Interviewer: The target is a YbgC/FadM family acyl-CoA thioesterase from Pseudomonadota: MHKNFFHNVKVYYEDTDAGGIVYYANYLKFLERARTEALVTLGFNNKKIKNDFEAQIIVKSCNIEYKISAHLEDELTIRSFVKSITKTSFFMNQFIKRGEDLIVEAKVHLVFVNKEGKPMKIPDTLFQDFKPYFCDTIKL

The starting binder is a nanobody: EVKLVESGGGLVQPGGSLRLSCAASGSLSSLFLVGWYRQTPGKQRDLVADITNGRATWYGDSVKGRFTISRDNTKNTVYLQMNSLKPEDTAVYYCYGLDNRNNDYWGQGTQVTVSS

Co-folded model of the target and the binder:
């Protein structure tokens, strides 16, 4: 059985443009918060990863599709899971919904890097904690 | 802490409909997500549908368009309306819940059999 990570976001005035919809770049911030909260769910955080492994997780690439606009005071749910994993990388799918409406779909390539910014092996403990969240069966 | 109880399973002909219910012993608002998984013998449990605090829904590919998940807050119950049933939908259906602390809750399961 595969688990997903969930994070809720309420759209505030600061997230919107003059037209009253979420400025497209701010969806990237919502996605990043969801990924950070996924680490917290597993008992980690970015500081702990740096301190325990002398490492950090960086975004190598992000493919994002904007399906429907979100508006001021919308309540959004971000659903995240690990699509695949390599020695140094993992690929996450992230979806932002408002009720049944798909707002954003994203595919994010994340790389575990050392203090010199070079790819390094994902620590076994972190890999095992993510393992229940490998999922490729969920569709919109 | 939370107990989930399924009902509404049974035998139905192909093309028929069935409505599953999942009653929560506590408030549904204590569960961030509730949903349904199904399992055939020898296979892992597959997502059928889920719903967060009544707002965001997801469906498995094989059921999208045929099944509808819904929530009745006054009855503290989550429903799965299953239409256009196929023999491939035969499985044990489990109610699933997830709270804000990432704790899982499972019902005991209810059998759905789609057969002529």
């Amino acid at each position: 059985m595969h688990k997903n990570f969930f994070h809720n976001v309420k759209v505030y005035y600061e997230d919107t443009d003059a037209g009253g919809i979420v400025y497209y770049a701010n969806y990237l911030k919502f996605l990043e918060r969801a990924r950070t909260e996924a680490l917290v769910t597993l008992g980690f955080n970015n500081k702990k990863i740096k301190n325990d492994f002398e490492a950090q997780i960086i975004v190598k690439s992000c493919n994002i599709e904007y399906k429907i606009s979100a508006h001021l005071e919308d309540e959004l749910t971000i659903r995240s899971f690990v699509k695949s994993i390599t020695k140094t990388s993992f690929f996450m799918n992230q979806f932002i919904k408002r009720g049944e409406d798909l707002i954003v779909e994203a595919k994010v390539h994340l790389v575990f890097v050392n203090k010199e910014g070079k790819p390094m092996k994902i620590p076994d403990t972190l890999f095992q904690d993510f393992k229940p969240y490998f999922c490729d069966t969920i569709k919109l | 802490e939370v107990k989930l109880v399924e009902s509404g399973g049974g035998l139905v002909q192909p093309g028929g409909s069935l409505r599953l219910s999942c009653a929560a012993s506590g408030s549904l608002s204590s569960l961030f997500l509730v949903g349904w998984y199904r399992q055939t013998p020898g296979k892992q449990r597959d997502l059928v549908a889920d719903i967060t605090n009544g707002r965001a829904t997801w469906y498995g590919d094989s059921v999208k368009g045929r099944f509808t998940i819904s929530r009745d807050n006054t009855k503290n119950t989550v429903y799965l309306q299953m239409n256009s049933l196929k023999p491939e939908d035969t499985a044990v259906y489990y109610c699933y819940g997830l709270d804000n602390r990432n704790n899982d809750y499972w019902g005991q399961g209810t059998q759905v059999t789609v057969s002529s």

Where does it sit?

Designer: Against the target's strands around F6, N8, T77, R79 and K97, extending to both ends of the chain and to helix residue T41. Numbering runs sequentially along each chain, not by an antibody scheme. The structures and the effect of every mutation are inferred from a prediction model, not measured.

Interviewer: What does D50W do, in the nanobody's CDR2?

Designer: The predicted effect is strongly negative. D50 forms a salt bridge with the target's R79, and with tryptophan the model finds no convincing placement for the binder. Losing the charge, adding bulk, or both could be responsible.

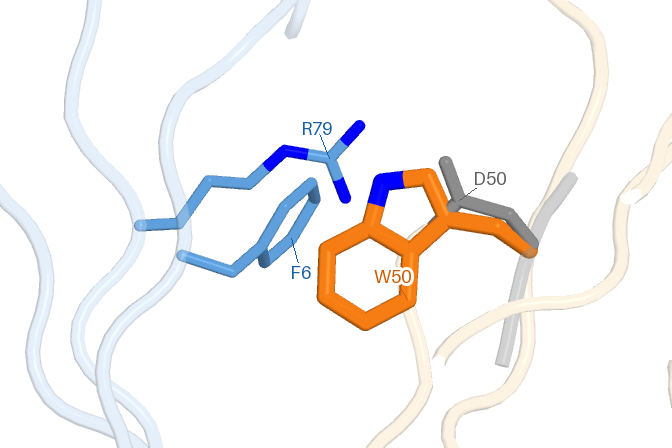
Close-up of D50W near the target's F6 and R79, with the old side chain gray, the new one orange and target residues blue. Dashes in these pictures mark polar contacts in a single prediction; only those that persist from model to model count as bonds in the text.

Interviewer: And L33W, in CDR1?

Designer: That design is far less likely to bind, by the model. L33 rests against the target's F6, whereas the tryptophan version has no reliable pose. The large ring may not fit the available space.

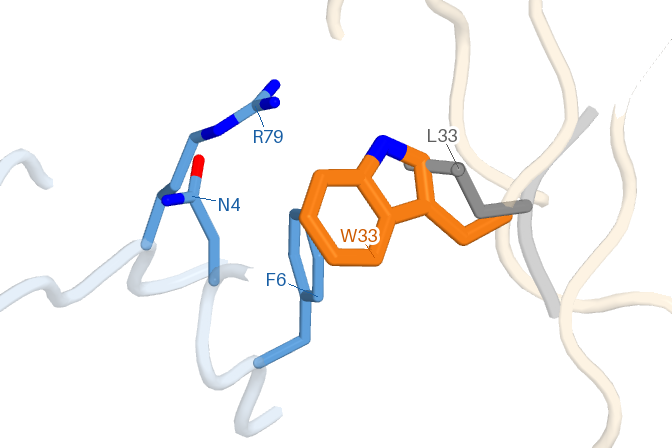
L33W beside the target's N4, F6 and R79.

Interviewer: How about N102V, in CDR3?

Designer: It has a large negative predicted effect. N102 touches the target's T41 and hydrogen-bonds to its Y133. Valine's side chain cannot make such a bond, which may be why the complex becomes uncertain.

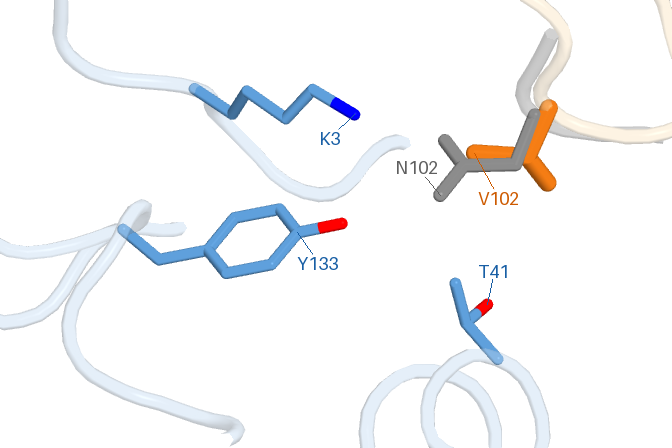
N102V with the target's K3, T41 and Y133.

Interviewer: What happens with T57Y, in CDR2?

Designer: By the model, binding becomes less likely. T57 hydrogen-bonds through its backbone to the target's K97 and lies against E100. Tyrosine has the same backbone atoms, yet no clear pose emerges, so perhaps its ring disturbs the local fit.

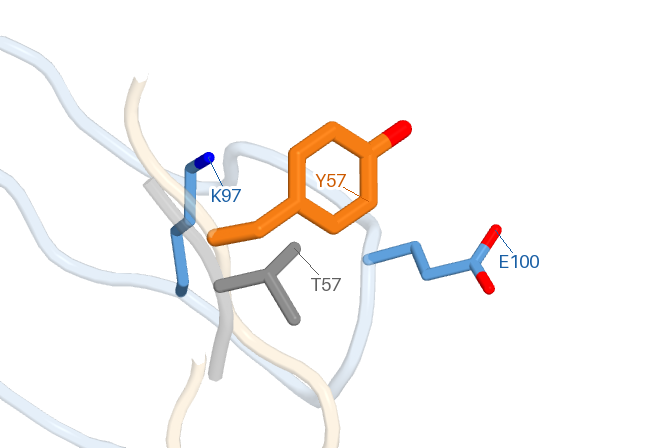
T57Y near the target's K97 and E100.

Interviewer: What about L33V?

Designer: The predicted effect is positive, and this design becomes the running best. Valine keeps leucine's contact with the target's F6. Elsewhere, the binder's N53 gains a hydrogen bond to N8, its W58 reaches T77, and its N102 backbone bonds to K3, while its Q44 loses a bond to the backbone of M1. A shorter hydrophobic side chain may let the surfaces settle together better.

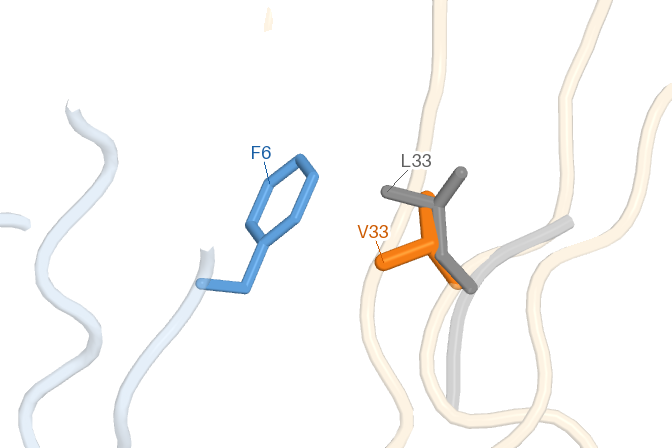
L33V next to the target's F6.

Interviewer: How does W58Y/Y59R, in CDR2, compare with that?

Designer: It is much less likely to bind, by the model. W58 spreads across the target's F6, T77, R79 and K97, while Y59 only grazes E100 and L140. The double mutant has no dependable pose. Shrinking the tryptophan is a plausible cause, but the two effects cannot be separated.

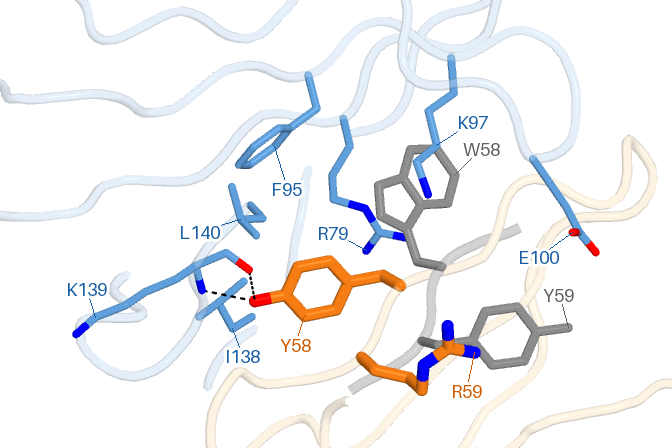
W58Y/Y59R with target residues including R79, K97, E100 and L140.

Interviewer: And W58D by itself?

Designer: Strongly negative in the prediction, with no well-defined complex. Aspartate might seem to suit the target's R79 and K97, but those side chains also have long hydrocarbon stems for a ring to lie on. Tryptophan's broad surface appears more useful here than an opposite charge.

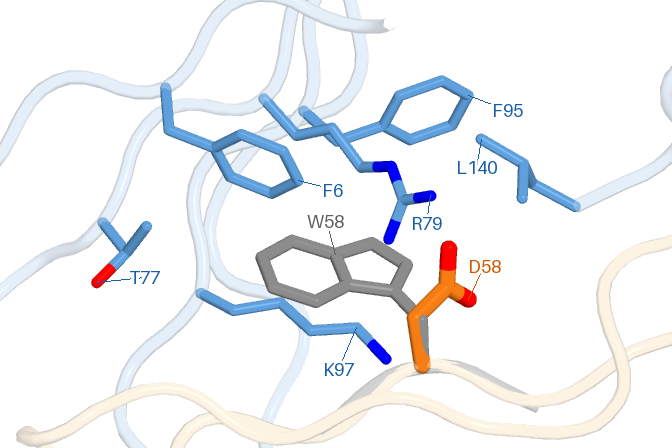
W58D with target residues including F6, T77, R79 and K97.

Interviewer: What comes of V33P/T57R?

Designer: The model makes binding far less likely. In the running best, V33 contacts the target's F6, and the backbone of T57 bonds to K97 and G99. With both replaced, the placement is uncertain. Proline could distort the CDR1 backbone, or arginine could crowd position 57 as tyrosine may have done.

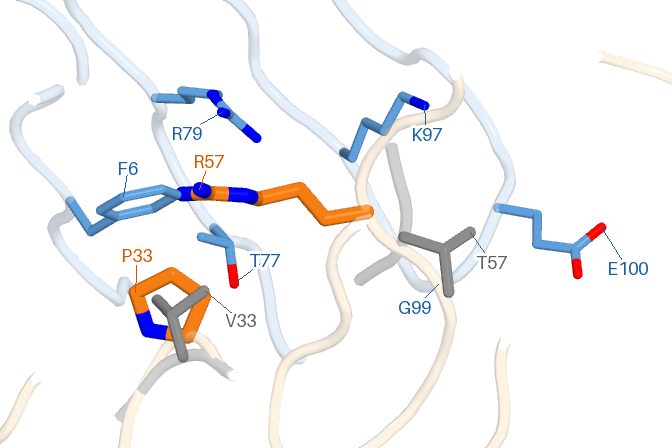
V33P/T57R with target residues including F6, K97, G99 and E100.

Interviewer: What about F32P/A56P, spanning CDR1 and CDR2?

Designer: The predicted effect is heavily negative. F32 lies against the target's F6 and N8, and A56 against T77, but the mutant lacks a credible pose. Proline restricts the backbone and removes its amide hydrogen, so either loop might lose its shape.

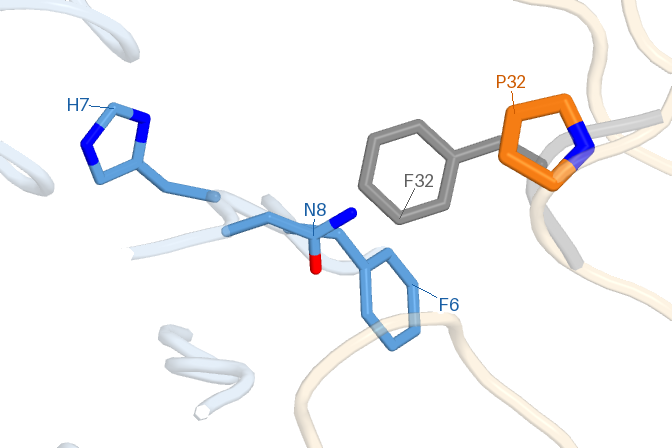
F32P beside the target's F6, H7 and N8.

Interviewer: How does N102D fare?

Designer: Predicted binding is essentially unchanged, so N102 stays. Aspartate keeps the backbone bond to the target's K3, the contact with T41 and the hydrogen bond to Y133. It adds a salt bridge to K3 without apparent benefit. Taken with valine, this suggests the position needs a small hydrogen-bonding side chain, charged or not.

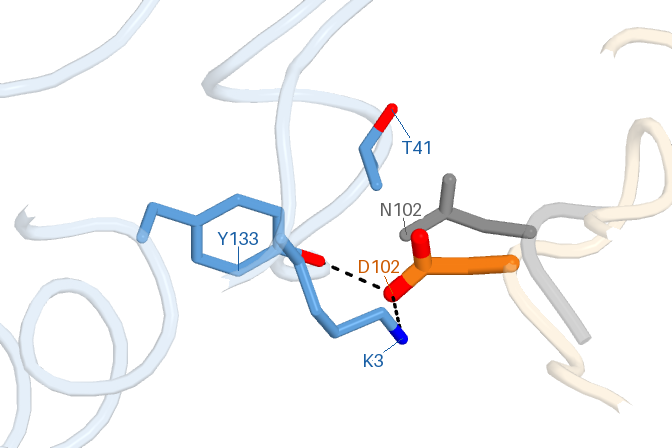
N102D with the target's K3, T41 and Y133.

Interviewer: And F32I/N53D, in CDR1 and CDR2?

Designer: This design is more likely to bind, by the model, and both mutations join L33V in the running best. Where F32 leans on the target's F6 and N8, isoleucine only brushes F6. D53 keeps asparagine's hydrogen bond to N8, and the binder's T52 now meets T77. Less bulk at 32 may let CDR2 seat better, or aspartate may be a better partner for N8, but neither mutation is tested alone.

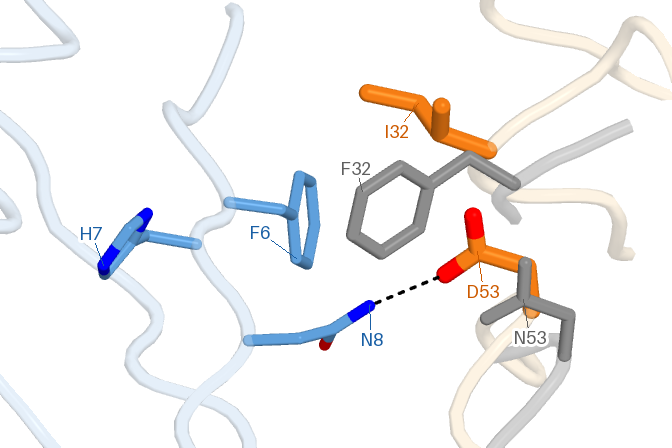
F32I/N53D near the target's F6, H7 and N8.

Interviewer: What does A56F do?

Designer: Its predicted effect is large and negative. Alanine's methyl group sits against the target's T77, and phenylalanine leaves the model without a firm pose. There is probably too little room for a ring.

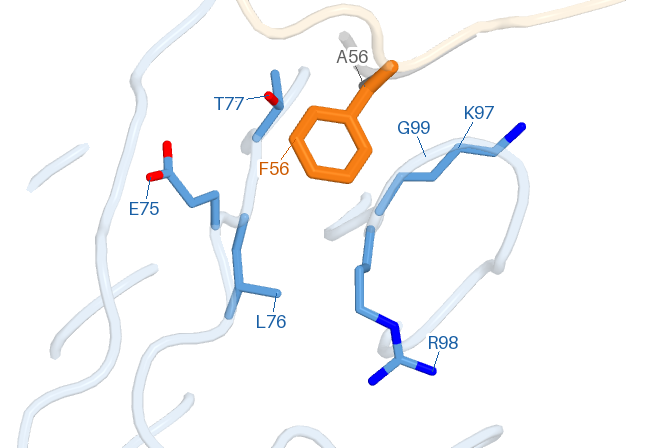
A56F with target residues including E75, T77 and K97.

Interviewer: And D50G?

Designer: Binding is much less likely, by the model. Glycine gives up the salt bridge to the target's R79, and no trustworthy pose remains. Since both a very large and a very small replacement fare badly, the missing carboxylate is the simplest explanation.

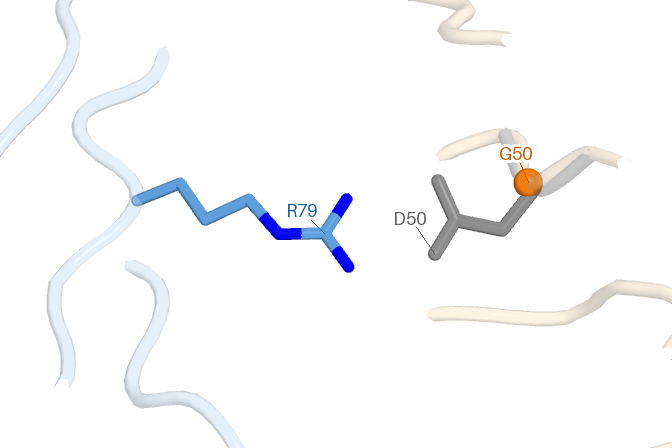
D50G opposite the target's R79.

Interviewer: How about V33E/R55Q?

Designer: The prediction is sharply negative, and the binder's placement is unresolved. V33 contacts the target's F6, whereas R55, in CDR2, hardly reaches G99. Putting a charge against that aromatic ring is the likelier problem, though a part for R55Q cannot be excluded.

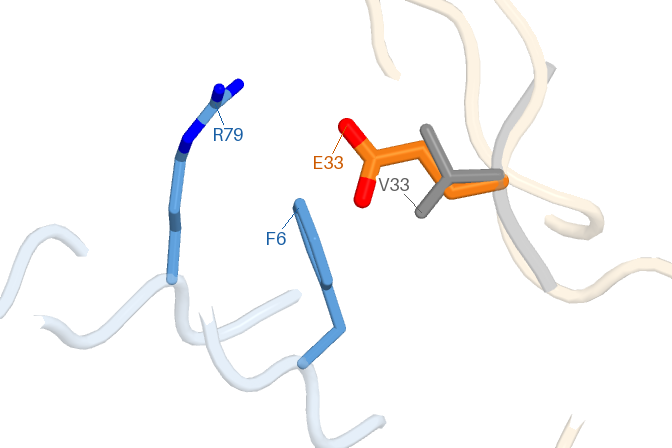
V33E near the target's F6 and R79.

Interviewer: What happens with G54F, in CDR2?

Designer: The predicted effect is positive, so F54 enters the running best. Glycine only skims the target's N8 and T77, while phenylalanine lies against N8, E75 and L76. The ring seems to cover strand surface that was left open, in contrast to the apparently tight spot at binder position 56.

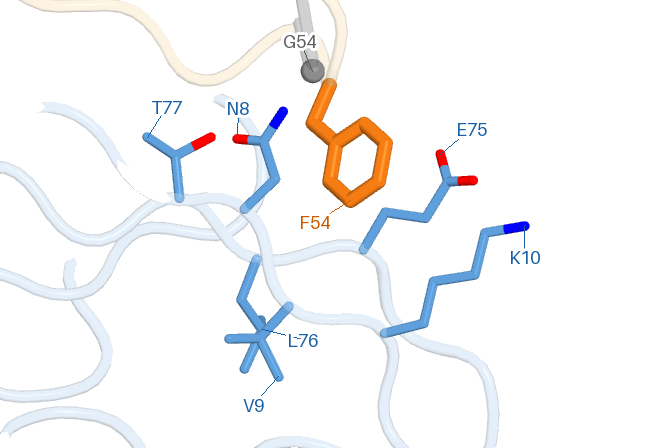
G54F with target residues including N8, E75, L76 and T77.

Interviewer: And N100R, in CDR3?

Designer: The predicted effect is neutral, and N100 is kept. Neither asparagine nor arginine makes a lasting contact with the target, which probably explains the indifference.

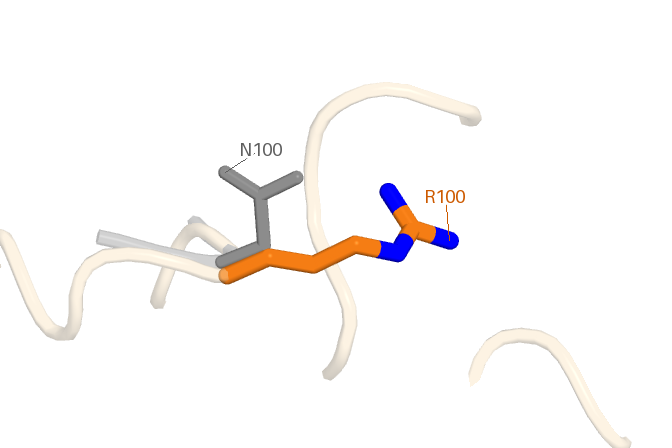
N100R, with no target residue close enough to be drawn.

Interviewer: Which design comes out best overall?

Designer: The one carrying F32I/L33V/N53D/G54F. By the model it is far more likely to bind than the starting nanobody, and its interface is confidently predicted.

Its sequence is: EVKLVESGGGLVQPGGSLRLSCAASGSLSSLIVVGWYRQTPGKQRDLVADITDFRATWYGDSVKGRFTISRDNTKNTVYLQMNSLKPEDTAVYYCYGLDNRNNDYWGQGTQVTVSS

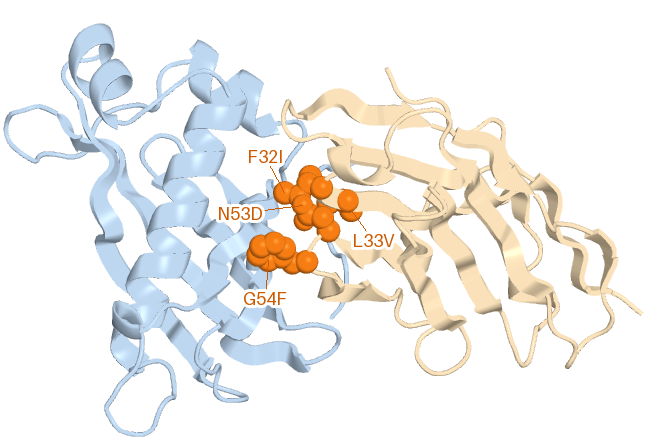
The whole final complex, with the target pale blue, the binder pale orange and side chains that differ from the start as orange spheres.

Interviewer: What does this target want from a binder?

Designer: The predictions favor an aspartate at binder position 50 to pair with the target's R79, and a tryptophan at 58 to lie across T77, R79, K97 and L140. The target's F6 suits modest hydrophobic side chains: valine at 33, alongside the binder's I32 and L98, which also contact it in the final design. An aromatic ring at 54 covers the target's N8, E75 and L76, and the binder's D53 hydrogen-bonds to N8, though the separate contributions of I32 and D53 are unknown.

They also favor keeping the binder's small A56 against T77, its T57 with backbone bonds to K97 and G99, and asparagine or aspartate at 102 to bond with Y133. The binder's D104 pairs with K3, and its Y37, Y96 and W106 contact M1, but these positions are untested.

The predictions argue against removing the acid at 50, shrinking the ring at 58, placing large rings at 33, 56 or 57, or making 102 hydrophobic. Prolines at 32, 33 or 56 and a charge at 33 also look risky, although that evidence comes only from paired mutations.